Worked Problems in Antibody Design: A Helix-Hairpin-Helix Domain Protein from Odoribacteraceae

Target, helix-hairpin-helix domain-containing protein from Odoribacteraceae: MLVKINKPLKGYGYFGGETAELPDDVAAKFINSGAAIMIQKTEGGEDDNTLPEDLPMRDLLYENGYESVEQILDAKETLTDVKGIGNASACRIIEFCGNYEG
Starting design, an antibody heavy-chain and light-chain variable pair, each chain numbered sequentially from its first residue: VH: EVQLVESGPALVKPTQTLTLTCSFSGFSLSSSNIYVSWIRQPPGKALEWLALINSDSNFNYITYSSSLKTRLTISKDTSKSQVVLTMTNMDPVDTATYYCARLVSNSRRRYYYFDLWGRGTLVTVSS VL: QPVLTQPPSASGTPGQRVTISCSGSSSNIGSSTVSWYQQVPGTAPKLLIYGDDRRPSGVPDRFSGSKSATSASLAISGLQSEDEADYYCAATDTDDDPTMVFGGGTKLTVL

Predicted complex (target, then binder):
């Protein structure tokens, strides 16, 4: 179950505002205590990838923990550390993200 | 282009309250993957993490060093792009350079790192 | 006492390989990834390694990181005089509320 963290979770090490995928029984416990909020997947989506459909290397970025355009731009200096993203690919990703209107 | 700048008093007397401001530019605290943190370093000694803050439009998250949490308050003013740290009951052992730094997170990869630091501001606590 | 333990000093001659250890526990290094920082005296720390073993853009490939269980290591190959600095590891700590913790620092001297 995908949740957003509201309060410290002892033993899990997430900061508030982060998204975590937790086992359903664990997630239900934290939702019931108010420590997390359930995040519903996009309607009709067969995956939980929140990145724009036309983003270059979308699935690779998602698998490496990039879940939004803003996050990619904030971490643009580390994009080439992802296996499969070279300088040319990083430039295309950054250009797409810089022009994206949401 | 991305910057953090610390400001505050260079000299504080024992028992006084210290207030430090971190002014930042080139990024936003509206993202769930970006935090501003305060870290201090006494002269010739190790870095010590103090606090962090972030929120998005629906949420405000704060955590403190467990040993100092009763003396610390951190807040933000997103309209001014500022984070403020308050530390009560200052003592000469609190003499240190105080840094603000940007923490970047990636929860799927469990990455947590300070990618940008201010220059720091020296605070001396002396009578 | 720092939560993460580093040797207080290390040394080497130009061209050598030097390693700096960082020892933690299951509540920190064992549960998340480690980052490393270089601090030249009189300056702010600079990110050197994140995610245990990844270099941000602009960090030379002679710097490398590794992790095994609850310990991490920074290696510097081809040691240069400008590598003389203090080095810190950092990680999250989950023993109580989640926090960030630093190692005690290692002063590297280039002979």
């Amino acid at each position: 179950m995908l949740v957003k963290i509201n309060k410290p979770l002892k033993g899990y090490g997430y900061f508030g505002g982060e998204t975590a995928e937790l086992p359903d029984d664990v997630a239900a416990k934290f939702i019931n205590s108010g420590a997390a909020i359930m995040i519903q997947k996009t309607e009709g989506g067969e995956d939980d990838n929140t990145l724009p459909e036309d983003l270059p290397m979308r699935d690779l970025l998602y698998e490496n923990g990039y879940e939004s355009v803003e996050q990619i731009l904030d971490a643009k200096e580390t994009l080439t550390d992802v296996k499969g993203i070279g300088n040319a690919s990083a430039c295309r990703i950054i250009e797409f993200c810089g022009n994206y209107e949401g | 282009e991305v910057q953090l700048v610390e400001s505050g008093p260079a000299l504080v007397k024992p028992t006084q309250t210290l207030t430090l401001t971190c002014s930042f530019s080139g990024f936003s605290l509206s993202s769930s993957n970006i935090y501003v943190s305060w870290i201090r370093q006494p002269p010739g000694k190790a870095l010590e993490w103090l606090a962090l803050i972030n929120s998005d439009s629906n949420f405000n998250y704060i955590t403190y060093s467990s040993s100092l949490k009763t003396r610390l308050t951190i807040s933000k003013d997103t309209s001014k792009s500022q984070v403020v740290l308050t530390m009560t009951n200052m003592d000469p052992v609190d003499t240190a350079t105080y840094y603000c730094a940007r923490l970047v997170s990636n929860s799927r990869r469990r990455y947590y790192y300070f990618d940008l630091w201010g220059r720091g501001t020296l605070v001396t606590v002396s009578s | 006492q720092p939560v993460l333990t580093q040797p207080p000093s290390a040394s080497g001659t130009p061209g050598q390989r030097v390693t700096i250890s960082c020892s933690g526990s299951s509540s920190n290094i064992g549960s998340s990834t480690v980052s490393w920082y270089q601090q030249v005296p009189g300056t702010a720390p600079k990110l050197l390694i994140y995610g245990d073993d990844r270099r941000p853009s602009g960090v030379p490939d002679r710097f490398s990181g590794s992790k095994s269980a609850t310990s991490a290591s920074l290696a510097i190959s081809g040691l240069q005089s400008e590598d003389e600095a203090d080095y810190y590891c950092a990680a999250t700590d989950t023993d109580d509320d989640p926090t960030m913790v630093f190692g005690g620092g290692t002063k590297l001297t280039v002979l």
The structures and the effects described here are all computed by a structure prediction model, and no experiment has confirmed any of them.

The starting design is the current lead. The first round makes one heavy-chain change in CDR-H3, p.Asn106Thr, replacing an amide side chain with a shorter one that carries a hydroxyl. What happens to predicted binding?
Result: It is about the same, so the current lead stays. Heavy-chain Asn106 hydrogen-bonds to the backbone of target Asn64 and Gly65 and packs against Gly65. Thr106 makes none of these contacts and only comes near Glu18, Asp48 and Tyr62. Meanwhile CDR-H1 gains hydrogen bonds: Ser32 to Thr19, Asn33 to the backbone of Thr19, and Tyr35 to the backbone of Glu18. These probably offset what the shorter side chain gives up.

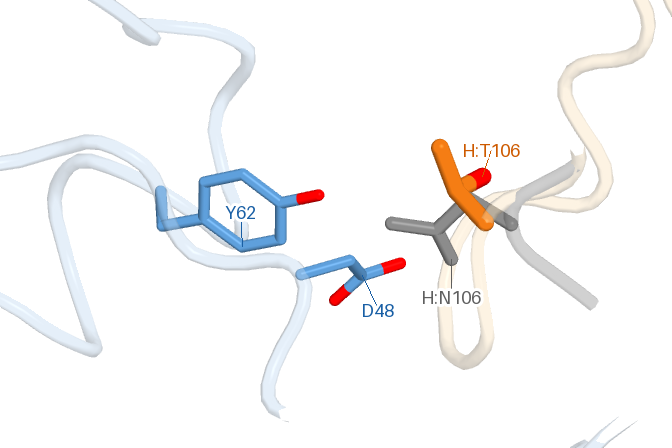
The heavy-chain change p.Asn106Thr near target Asp48 and Tyr62, with the old side chain gray, the new one orange, the target's residues blue, and the old binder laid onto the new pose. In every panel, a dashed line is a polar contact in that particular model; the description keeps to bonds found in a majority of the models.

Heavy-chain Phe59 is in CDR-H2. If p.Phe59Ser swaps its large aromatic ring for a small polar group, how does the design fare?
Result: Predicted binding barely moves, and the current lead is kept. Phe59 packs on target Asn6 and Gly16, while Ser59 has no lasting contact with the target. The salt bridge from heavy-chain Asp56 to Lys4 also goes. In return, heavy-chain Tyr61 reaches Asn6 and Gly17, and Arg102 hydrogen-bonds to the backbone of Asp74. A likely reading is that neighboring side chains cover for the missing ring.

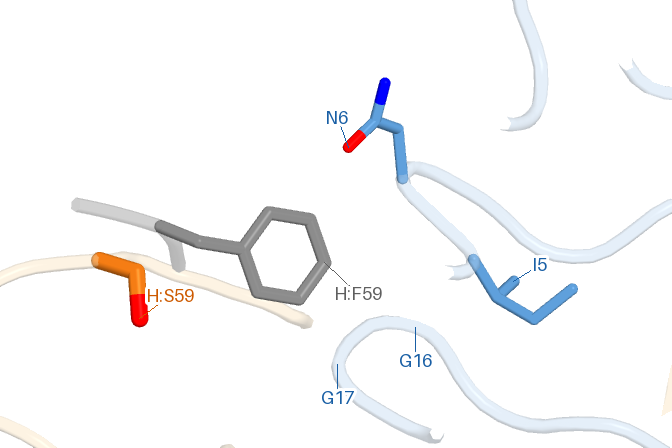
The heavy-chain change p.Phe59Ser, with target Ile5, Asn6, Gly16 and Gly17.

The next round combines three heavy-chain changes, one in CDR-H1 and two in CDR-H3: p.Phe27Lys + p.Ser107Ala + p.Tyr112Arg. Does the combination help or hurt?
Result: Predicted binding is stronger, and this triple variant becomes the current lead. At position 112, Tyr packs on target Phe15 and Glu18 and hydrogen-bonds to Glu18. Arg112 keeps the packing on Phe15, forms a salt bridge with Glu18 and hydrogen-bonds to the backbone of Gly13. Ala107 still packs on Tyr14 and Glu18 but loses the hydrogen bond to the backbone of Thr19. Position 27 makes little contact either way. The positive charge of Arg112 beside Glu18 is a plausible contributor, but this round can't separate the three changes.

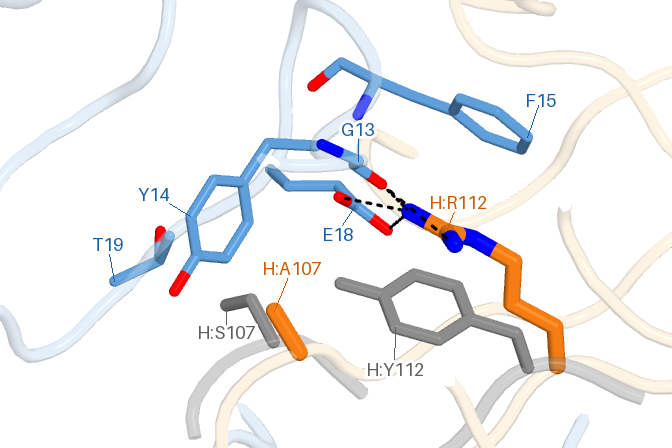
The heavy-chain changes p.Tyr112Arg and p.Ser107Ala, with target Gly13, Tyr14, Phe15, Glu18 and Thr19.

Now two CDR-H1 changes join one in CDR-L3: heavy-chain p.Ser28Val + heavy-chain p.Ile34Arg + light-chain p.Thr94His. Is the new set an improvement?
Result: No; predicted binding is weaker, and the current lead stands. Light-chain His94 actually gains contact, packing on target Gly11, Tyr12 and Gly13 and hydrogen-bonding to Gly11, where Thr94 packs on Gly13 alone. Heavy-chain Arg34, however, loses the packing that Ile34 has on Asp74, and Val28 touches nothing steadily. The whole pose shifts, and heavy-chain Arg108 gives up its packing on Leu2 and Thr19. Those losses may outweigh the gains at position 94, though the three changes are not tested apart.

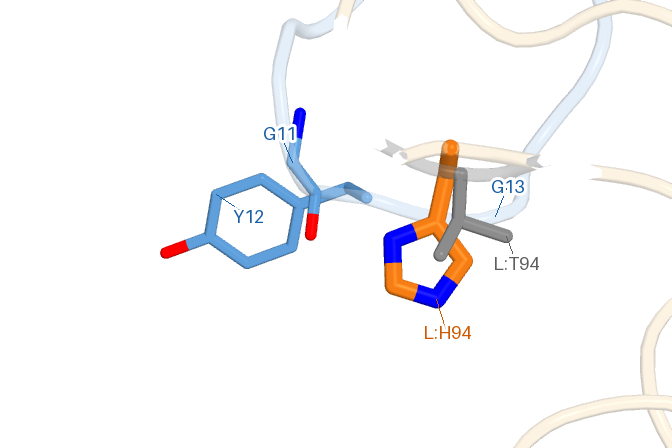
The light-chain change p.Thr94His, with target Gly11, Tyr12 and Gly13 and the old binder laid onto the new pose.

Three heavy-chain changes come together again: p.Lys27Phe + p.Asn33Tyr in CDR-H1 and p.Arg108Asp in CDR-H3. What does reversing the charge at 108, alongside the other two, do?
Result: The trio is predicted to bind more weakly than the current lead, which is kept. Arg108 is a busy residue in the lead: it packs on target Leu2, Thr19, Glu63 and Gly65, forms a salt bridge with Glu21, and hydrogen-bonds to the backbone of Tyr62 and Glu63. Asp108 holds none of this. Tyr33 also loses the hydrogen bond and packing that Asn33 has with Gln71. An acidic side chain can't pair with acidic Glu21, which probably matters, but the blame is shared among untested parts.

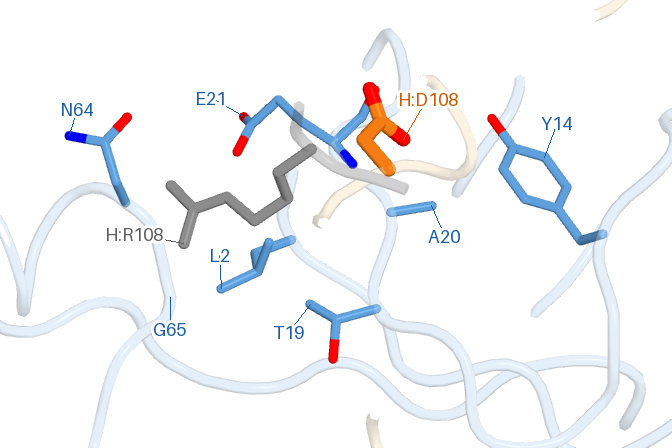
The heavy-chain change p.Arg108Asp, with target Leu2, Tyr14, Thr19, Ala20, Glu21, Asn64 and Gly65.

Heavy-chain Ser32, in CDR-H1, sits near target Lys4, Gly17 and Glu67 without firm contact. Would a long, positively charged side chain, p.Ser32Arg, do more there?
Result: It makes more contacts, yet predicted binding is weaker and the current lead remains. Arg32 packs on Gly17, hydrogen-bonds to Thr19 and forms a salt bridge with Glu67. It also places a positive charge close to Lys4, and heavy-chain Arg108 loses its packing on Leu2 and Thr19 and its hydrogen bond to the backbone of Tyr62. Repulsion from Lys4 is one likely cost.

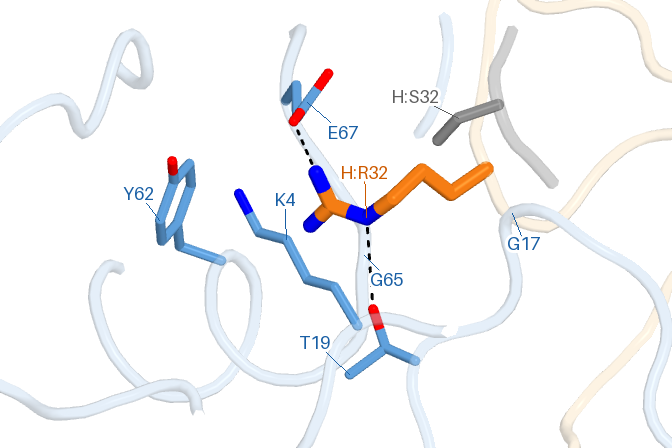
The heavy-chain change p.Ser32Arg, with target Lys4, Gly17, Thr19, Tyr62, Gly65 and Glu67.

In CDR-H2, the heavy-chain change p.Tyr61Phe removes a single hydroxyl and keeps the ring. Is that enough to matter?
Result: Yes: predicted binding is stronger, and the Phe61 variant is the new current lead. The ring packs on target Pro8, Phe15 and Gly16 before and after. Tyr61's hydroxyl has no hydrogen bond to the target in the lead, so a purely hydrophobic ring may simply suit this surface better. The pose also shifts, with heavy-chain Ser30 and Ser31 gaining backbone hydrogen bonds to Glu70 while Asn33 and Ile34 lose packing, so the ring may not be the whole story.

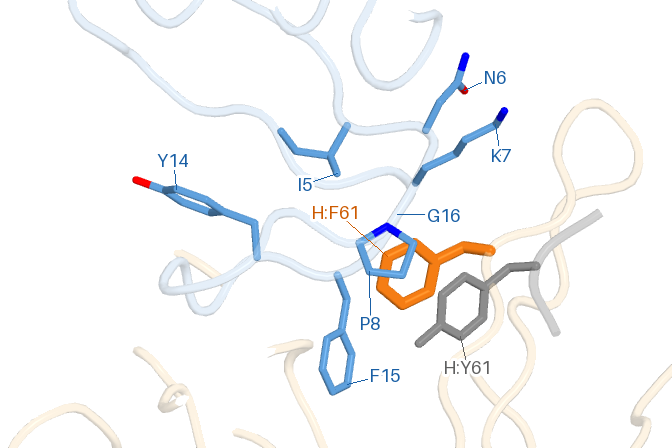
The heavy-chain change p.Tyr61Phe, with target Ile5, Asn6, Lys7, Pro8, Tyr14, Phe15 and Gly16.

Isoleucine and leucine have the same atoms in different arrangements. What does the heavy-chain CDR-H1 change p.Ile34Leu do?
Result: Predicted binding is far weaker, and the current lead holds. Ile34 packs on target Ser68 and Glu70; Leu34 only grazes them. Ser31's backbone hydrogen bond to Glu70 disappears, as do heavy-chain Asn106's packing on Thr50 and its hydrogen bond to Glu67. Since size and greasiness are matched, the difference in side-chain shape is the likely trigger, but these contacts don't fully explain so large a drop.

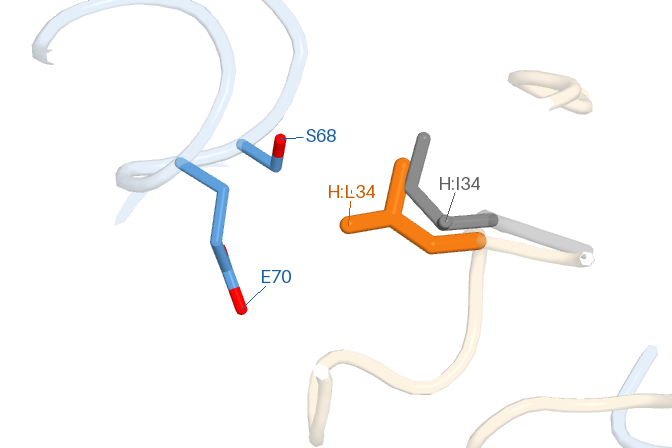
The heavy-chain change p.Ile34Leu, with target Ser68 and Glu70.

Consider a set spanning both chains: heavy-chain p.Ser105Gly + heavy-chain p.Arg112Tyr, both in CDR-H3, and light-chain p.Asp97Asn in CDR-L3. How does it compare?
Result: It is predicted to be far weaker, so nothing is carried forward. In the current lead, Ser105 hydrogen-bonds to target Glu18, Arg112 forms a salt bridge with Glu18 and also contacts Gly13 and Phe15, and light-chain Asp97 forms a salt bridge with Lys10. The model can't place the altered binder reliably, so there are no new contacts to interpret. Two charged partners are lost at once, which may contribute, but this round alone can't say which change does the damage.

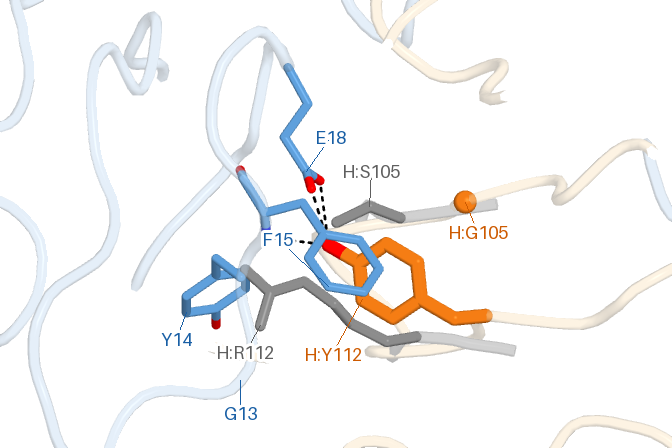
The heavy-chain changes p.Arg112Tyr and p.Ser105Gly, with target Gly13, Tyr14, Phe15 and Glu18.

Heavy-chain Arg109 is in CDR-H3. What follows from p.Arg109Asn, which trades a long charged side chain for a short neutral one?
Result: Predicted binding weakens, and the current lead stays in place. Arg109 packs on target Asp48 and forms a salt bridge with it. Asn109 instead hydrogen-bonds to the backbone of Asp81. The pose shifts, and the backbone hydrogen bonds of heavy-chain Ser30 and Ser31 to Glu70 are lost, though Ser31 and Ser32 find new partners in Gln71 and Glu67. Losing a positive charge beside acidic residues is the simplest explanation.

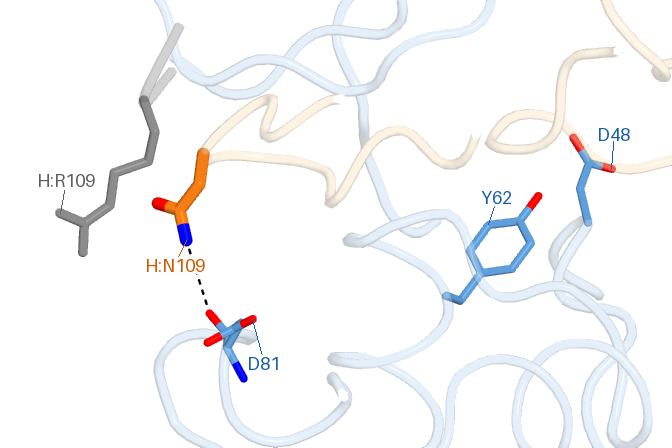
The heavy-chain change p.Arg109Asn, with target Asp48, Tyr62 and Asp81.

Further along CDR-H3, the heavy-chain change p.Tyr113Asp replaces an aromatic side chain with a small acidic one. What is the effect?
Result: The design fares far worse in the prediction, and the current lead is unchanged. Tyr113 hydrogen-bonds to target Glu67 and Gln71, whereas Asp113 has no steady partner. The pose moves as well, and heavy-chain Val2 loses its packing on Asp74. A negative charge is poorly suited to a spot near Glu67, which probably helps push the loop away.

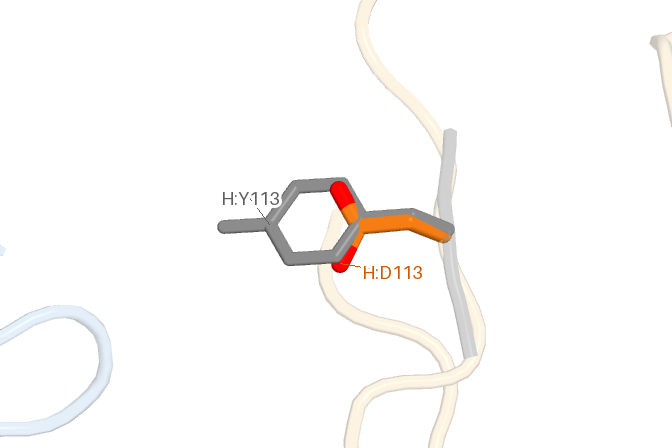
The heavy-chain change p.Tyr113Asp, with the old binder laid onto the new pose and no target residue close enough to be drawn.

Position 112 in heavy-chain CDR-H3 returns, this time alone: p.Arg112Tyr. What does it show?
Result: By itself, this change makes predicted binding far weaker, and Arg112 stays in the current lead. Tyr112 still packs on target Phe15 and Glu18 and still hydrogen-bonds to Glu18. What goes is the salt bridge with Glu18 and the hydrogen bond to the backbone of Gly13. The pose shifts too, but the likely lesson is that a positive charge serves better here than an aromatic ring.

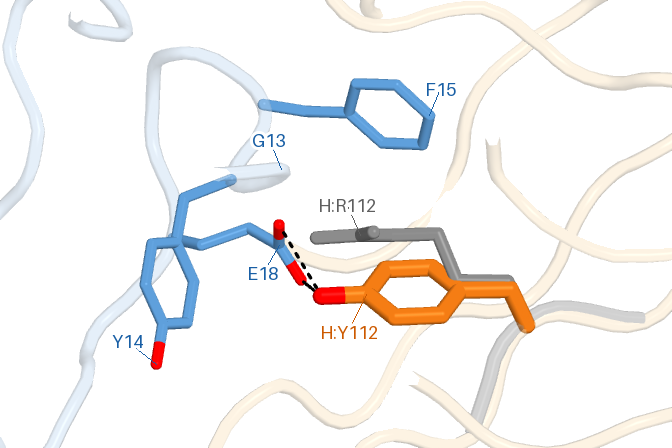
The heavy-chain change p.Arg112Tyr, with target Gly13, Tyr14, Phe15 and Glu18 and the old binder laid onto the new pose.

Near the end of CDR-H3, heavy-chain Asp115 lies by target Gln71 and Asp74. What does the change p.Asp115Tyr do to the design?
Result: Predicted binding is far stronger, and the Tyr115 variant takes over as the current lead. Asp115 hydrogen-bonds to Gln71 but puts its negative charge close to that of Asp74. Tyr115 packs on Asp74 instead. After a shift in pose, heavy-chain Val104 also packs on Asp74, Ile34 packs on Gln71, and Asn106 hydrogen-bonds to the backbone of Asn64. Relief from repulsion, along with a larger contact surface, fits the gain.

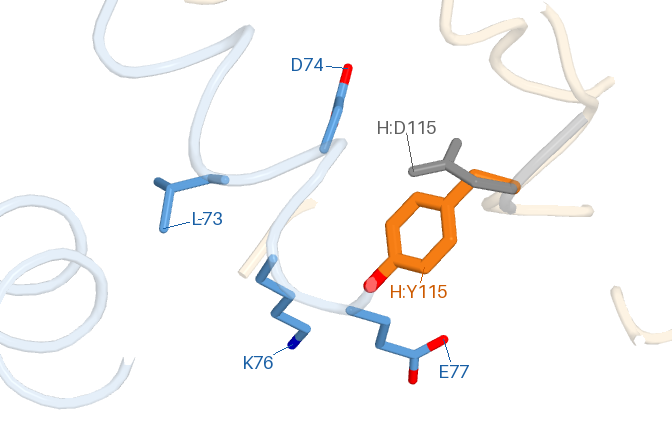
The heavy-chain change p.Asp115Tyr, with target Leu73, Asp74, Lys76 and Glu77 and the old binder laid onto the new pose.

Could a neutral but smaller side chain serve as well at that position? The heavy-chain change is p.Tyr115Asn.
Result: Not according to the prediction: binding is weaker, and Tyr115 is retained. Asn115 hydrogen-bonds to the backbone of target Asp74 and to Glu77, and packs on Glu77, so it is far from idle. It lacks Tyr115's packing on Asp74, and heavy-chain Phe59 loses its packing on Asn6. Neutrality alone therefore seems insufficient, and the bulk of the aromatic ring probably counts.

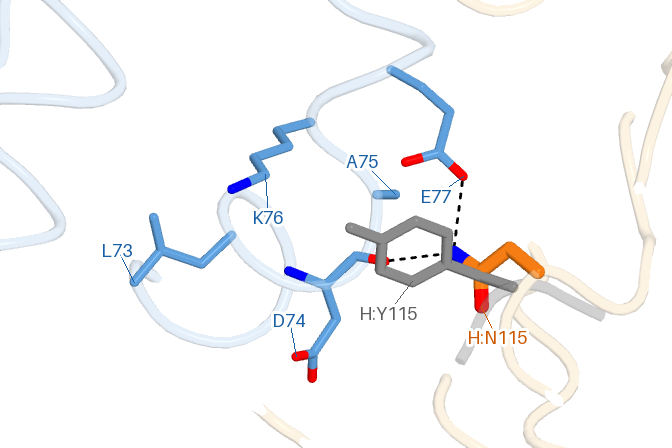
The heavy-chain change p.Tyr115Asn, with target Leu73, Asp74, Ala75, Lys76 and Glu77.

Heavy-chain Arg102 opens CDR-H3 and forms a salt bridge with target Asp74. How much rides on it when p.Arg102Asn removes the charge?
Result: Very little, it seems; predicted binding is about the same, and the current lead stays as it is. Asn102 comes only loosely near Asp74, but heavy-chain Lys27 now forms a salt bridge with that same residue. One positive charge probably stands in for another.

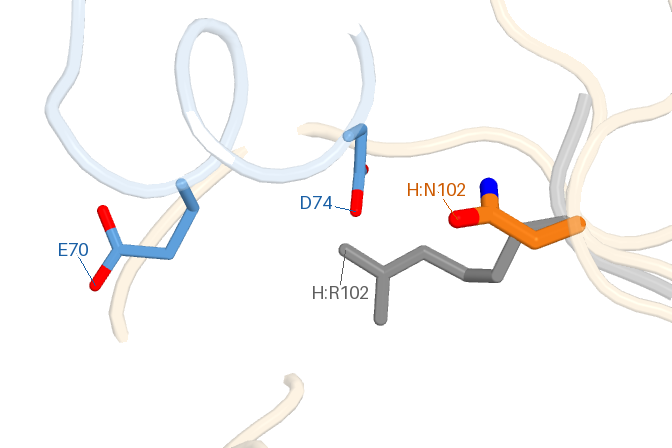
The heavy-chain change p.Arg102Asn, with target Glu70 and Asp74.

Another set crosses the chains: heavy-chain p.Phe61His in CDR-H2, with light-chain p.Tyr50Arg in the framework and light-chain p.Ser57Thr in CDR-L2. What is the combined effect?
Result: Predicted binding is far weaker, and the set is dropped. Heavy-chain His61 still packs on target Pro8, Phe15 and Gly16 and adds a hydrogen bond to the backbone of Gly16. The light chain loses more: Arg50 no longer packs on Thr78 and Asp81 as Tyr50 does, and Thr57 loses Ser57's hydrogen bonds and packing with Glu77. Those light-chain losses look the more telling, but no single change is isolated.

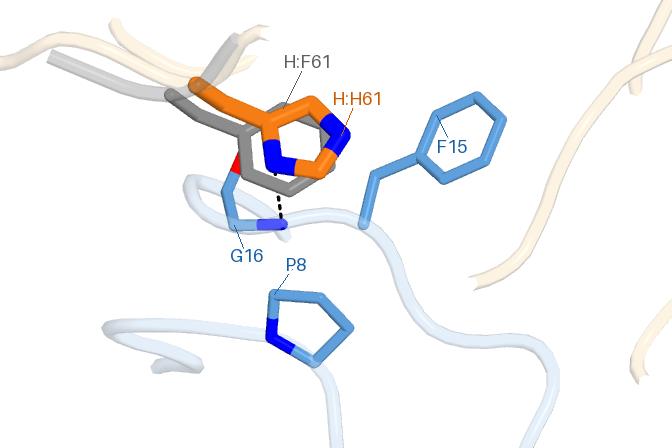
The heavy-chain change p.Phe61His, with target Pro8, Phe15 and Gly16.

Three neighbors in heavy-chain CDR-H1 change together: p.Ser31Asp + p.Ser32Asp + p.Asn33Tyr. Do two acids and a ring improve this loop?
Result: They leave predicted binding far weaker, and the current lead is kept. Asp31 keeps the hydrogen bond to target Ser68 but brings a negative charge close to Glu70. Asp32 gains a salt bridge with Lys4 while giving up Ser32's hydrogen bond to the backbone of Gly17. Tyr33 packs on Thr50 but loses Asn33's hydrogen bond to Gln71. The pose shifts, costing heavy-chain Asn106 its contacts with Asn64 and Gly65. Added negative charge near Glu70 is a likely part of the problem, with the shares unknown.

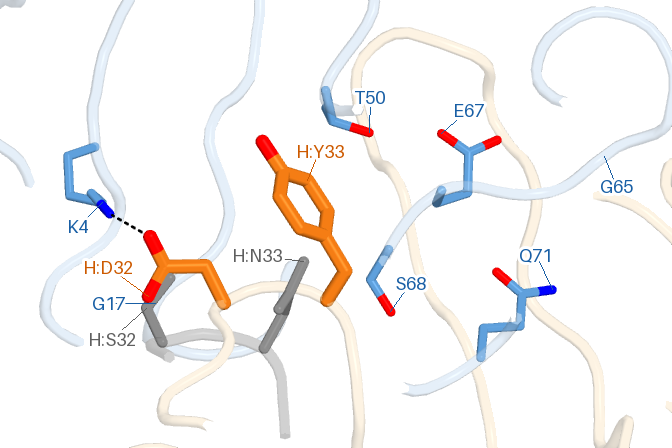
The heavy-chain changes p.Asn33Tyr and p.Ser32Asp, with target Lys4, Gly17, Thr50, Gly65, Glu67, Ser68 and Gln71.

The overall best is therefore the lead set by p.Asp115Tyr. It differs from the starting design by five heavy-chain changes, p.Phe27Lys + p.Tyr61Phe + p.Ser107Ala + p.Tyr112Arg + p.Asp115Tyr, and its predicted binding is far stronger than the start's.
Final design: VH: EVQLVESGPALVKPTQTLTLTCSFSGKSLSSSNIYVSWIRQPPGKALEWLALINSDSNFNFITYSSSLKTRLTISKDTSKSQVVLTMTNMDPVDTATYYCARLVSNARRRYRYFYLWGRGTLVTVSS VL: QPVLTQPPSASGTPGQRVTISCSGSSSNIGSSTVSWYQQVPGTAPKLLIYGDDRRPSGVPDRFSGSKSATSASLAISGLQSEDEADYYCAATDTDDDPTMVFGGGTKLTVL

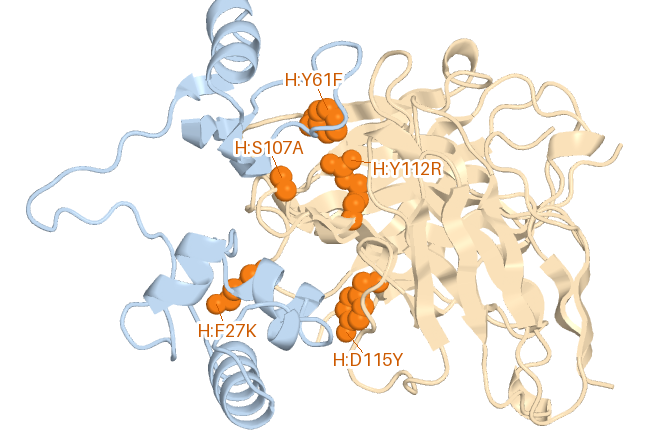
The whole final complex, with the target pale blue, the binder pale orange, and the side chains that differ from the start shown as orange spheres.

What does this target want from a binder? The predictions favor positive charge in heavy-chain CDR-H3, facing the target's acidic residues. Arg112, by Glu18, has the clearest support, because changing it alone to Tyr is costly. Arg109, near Asp81 in the final model, also does better than Asn. Arg108, which pairs with Glu21, looks valuable, though it is tested only in company.

They favor aromatic side chains at three heavy-chain positions: Phe61 against Pro8, Phe15 and Gly16; Tyr113, by Thr78 in the final model; and Tyr115 against Asp74, where both Asp and Asn do worse. At position 34, Ile is preferred to Leu, and Arg does no better in a mixed set. On the light chain, Tyr50 and Ser57 appear worth keeping for their contacts with Thr78, Asp81 and Glu77, again on combined evidence.

Some positions look forgiving. Asn106Thr and Phe59Ser change little in the starting design, and Arg102Asn changes little in the final one, perhaps because neighbors compensate.

The predictions advise against acidic side chains near Glu67, Glu70 and Asp74, and against a positive charge beside Lys4. They also caution against counting contacts: Arg32 and Asn115 both gain hydrogen bonds, yet both are predicted to weaken binding.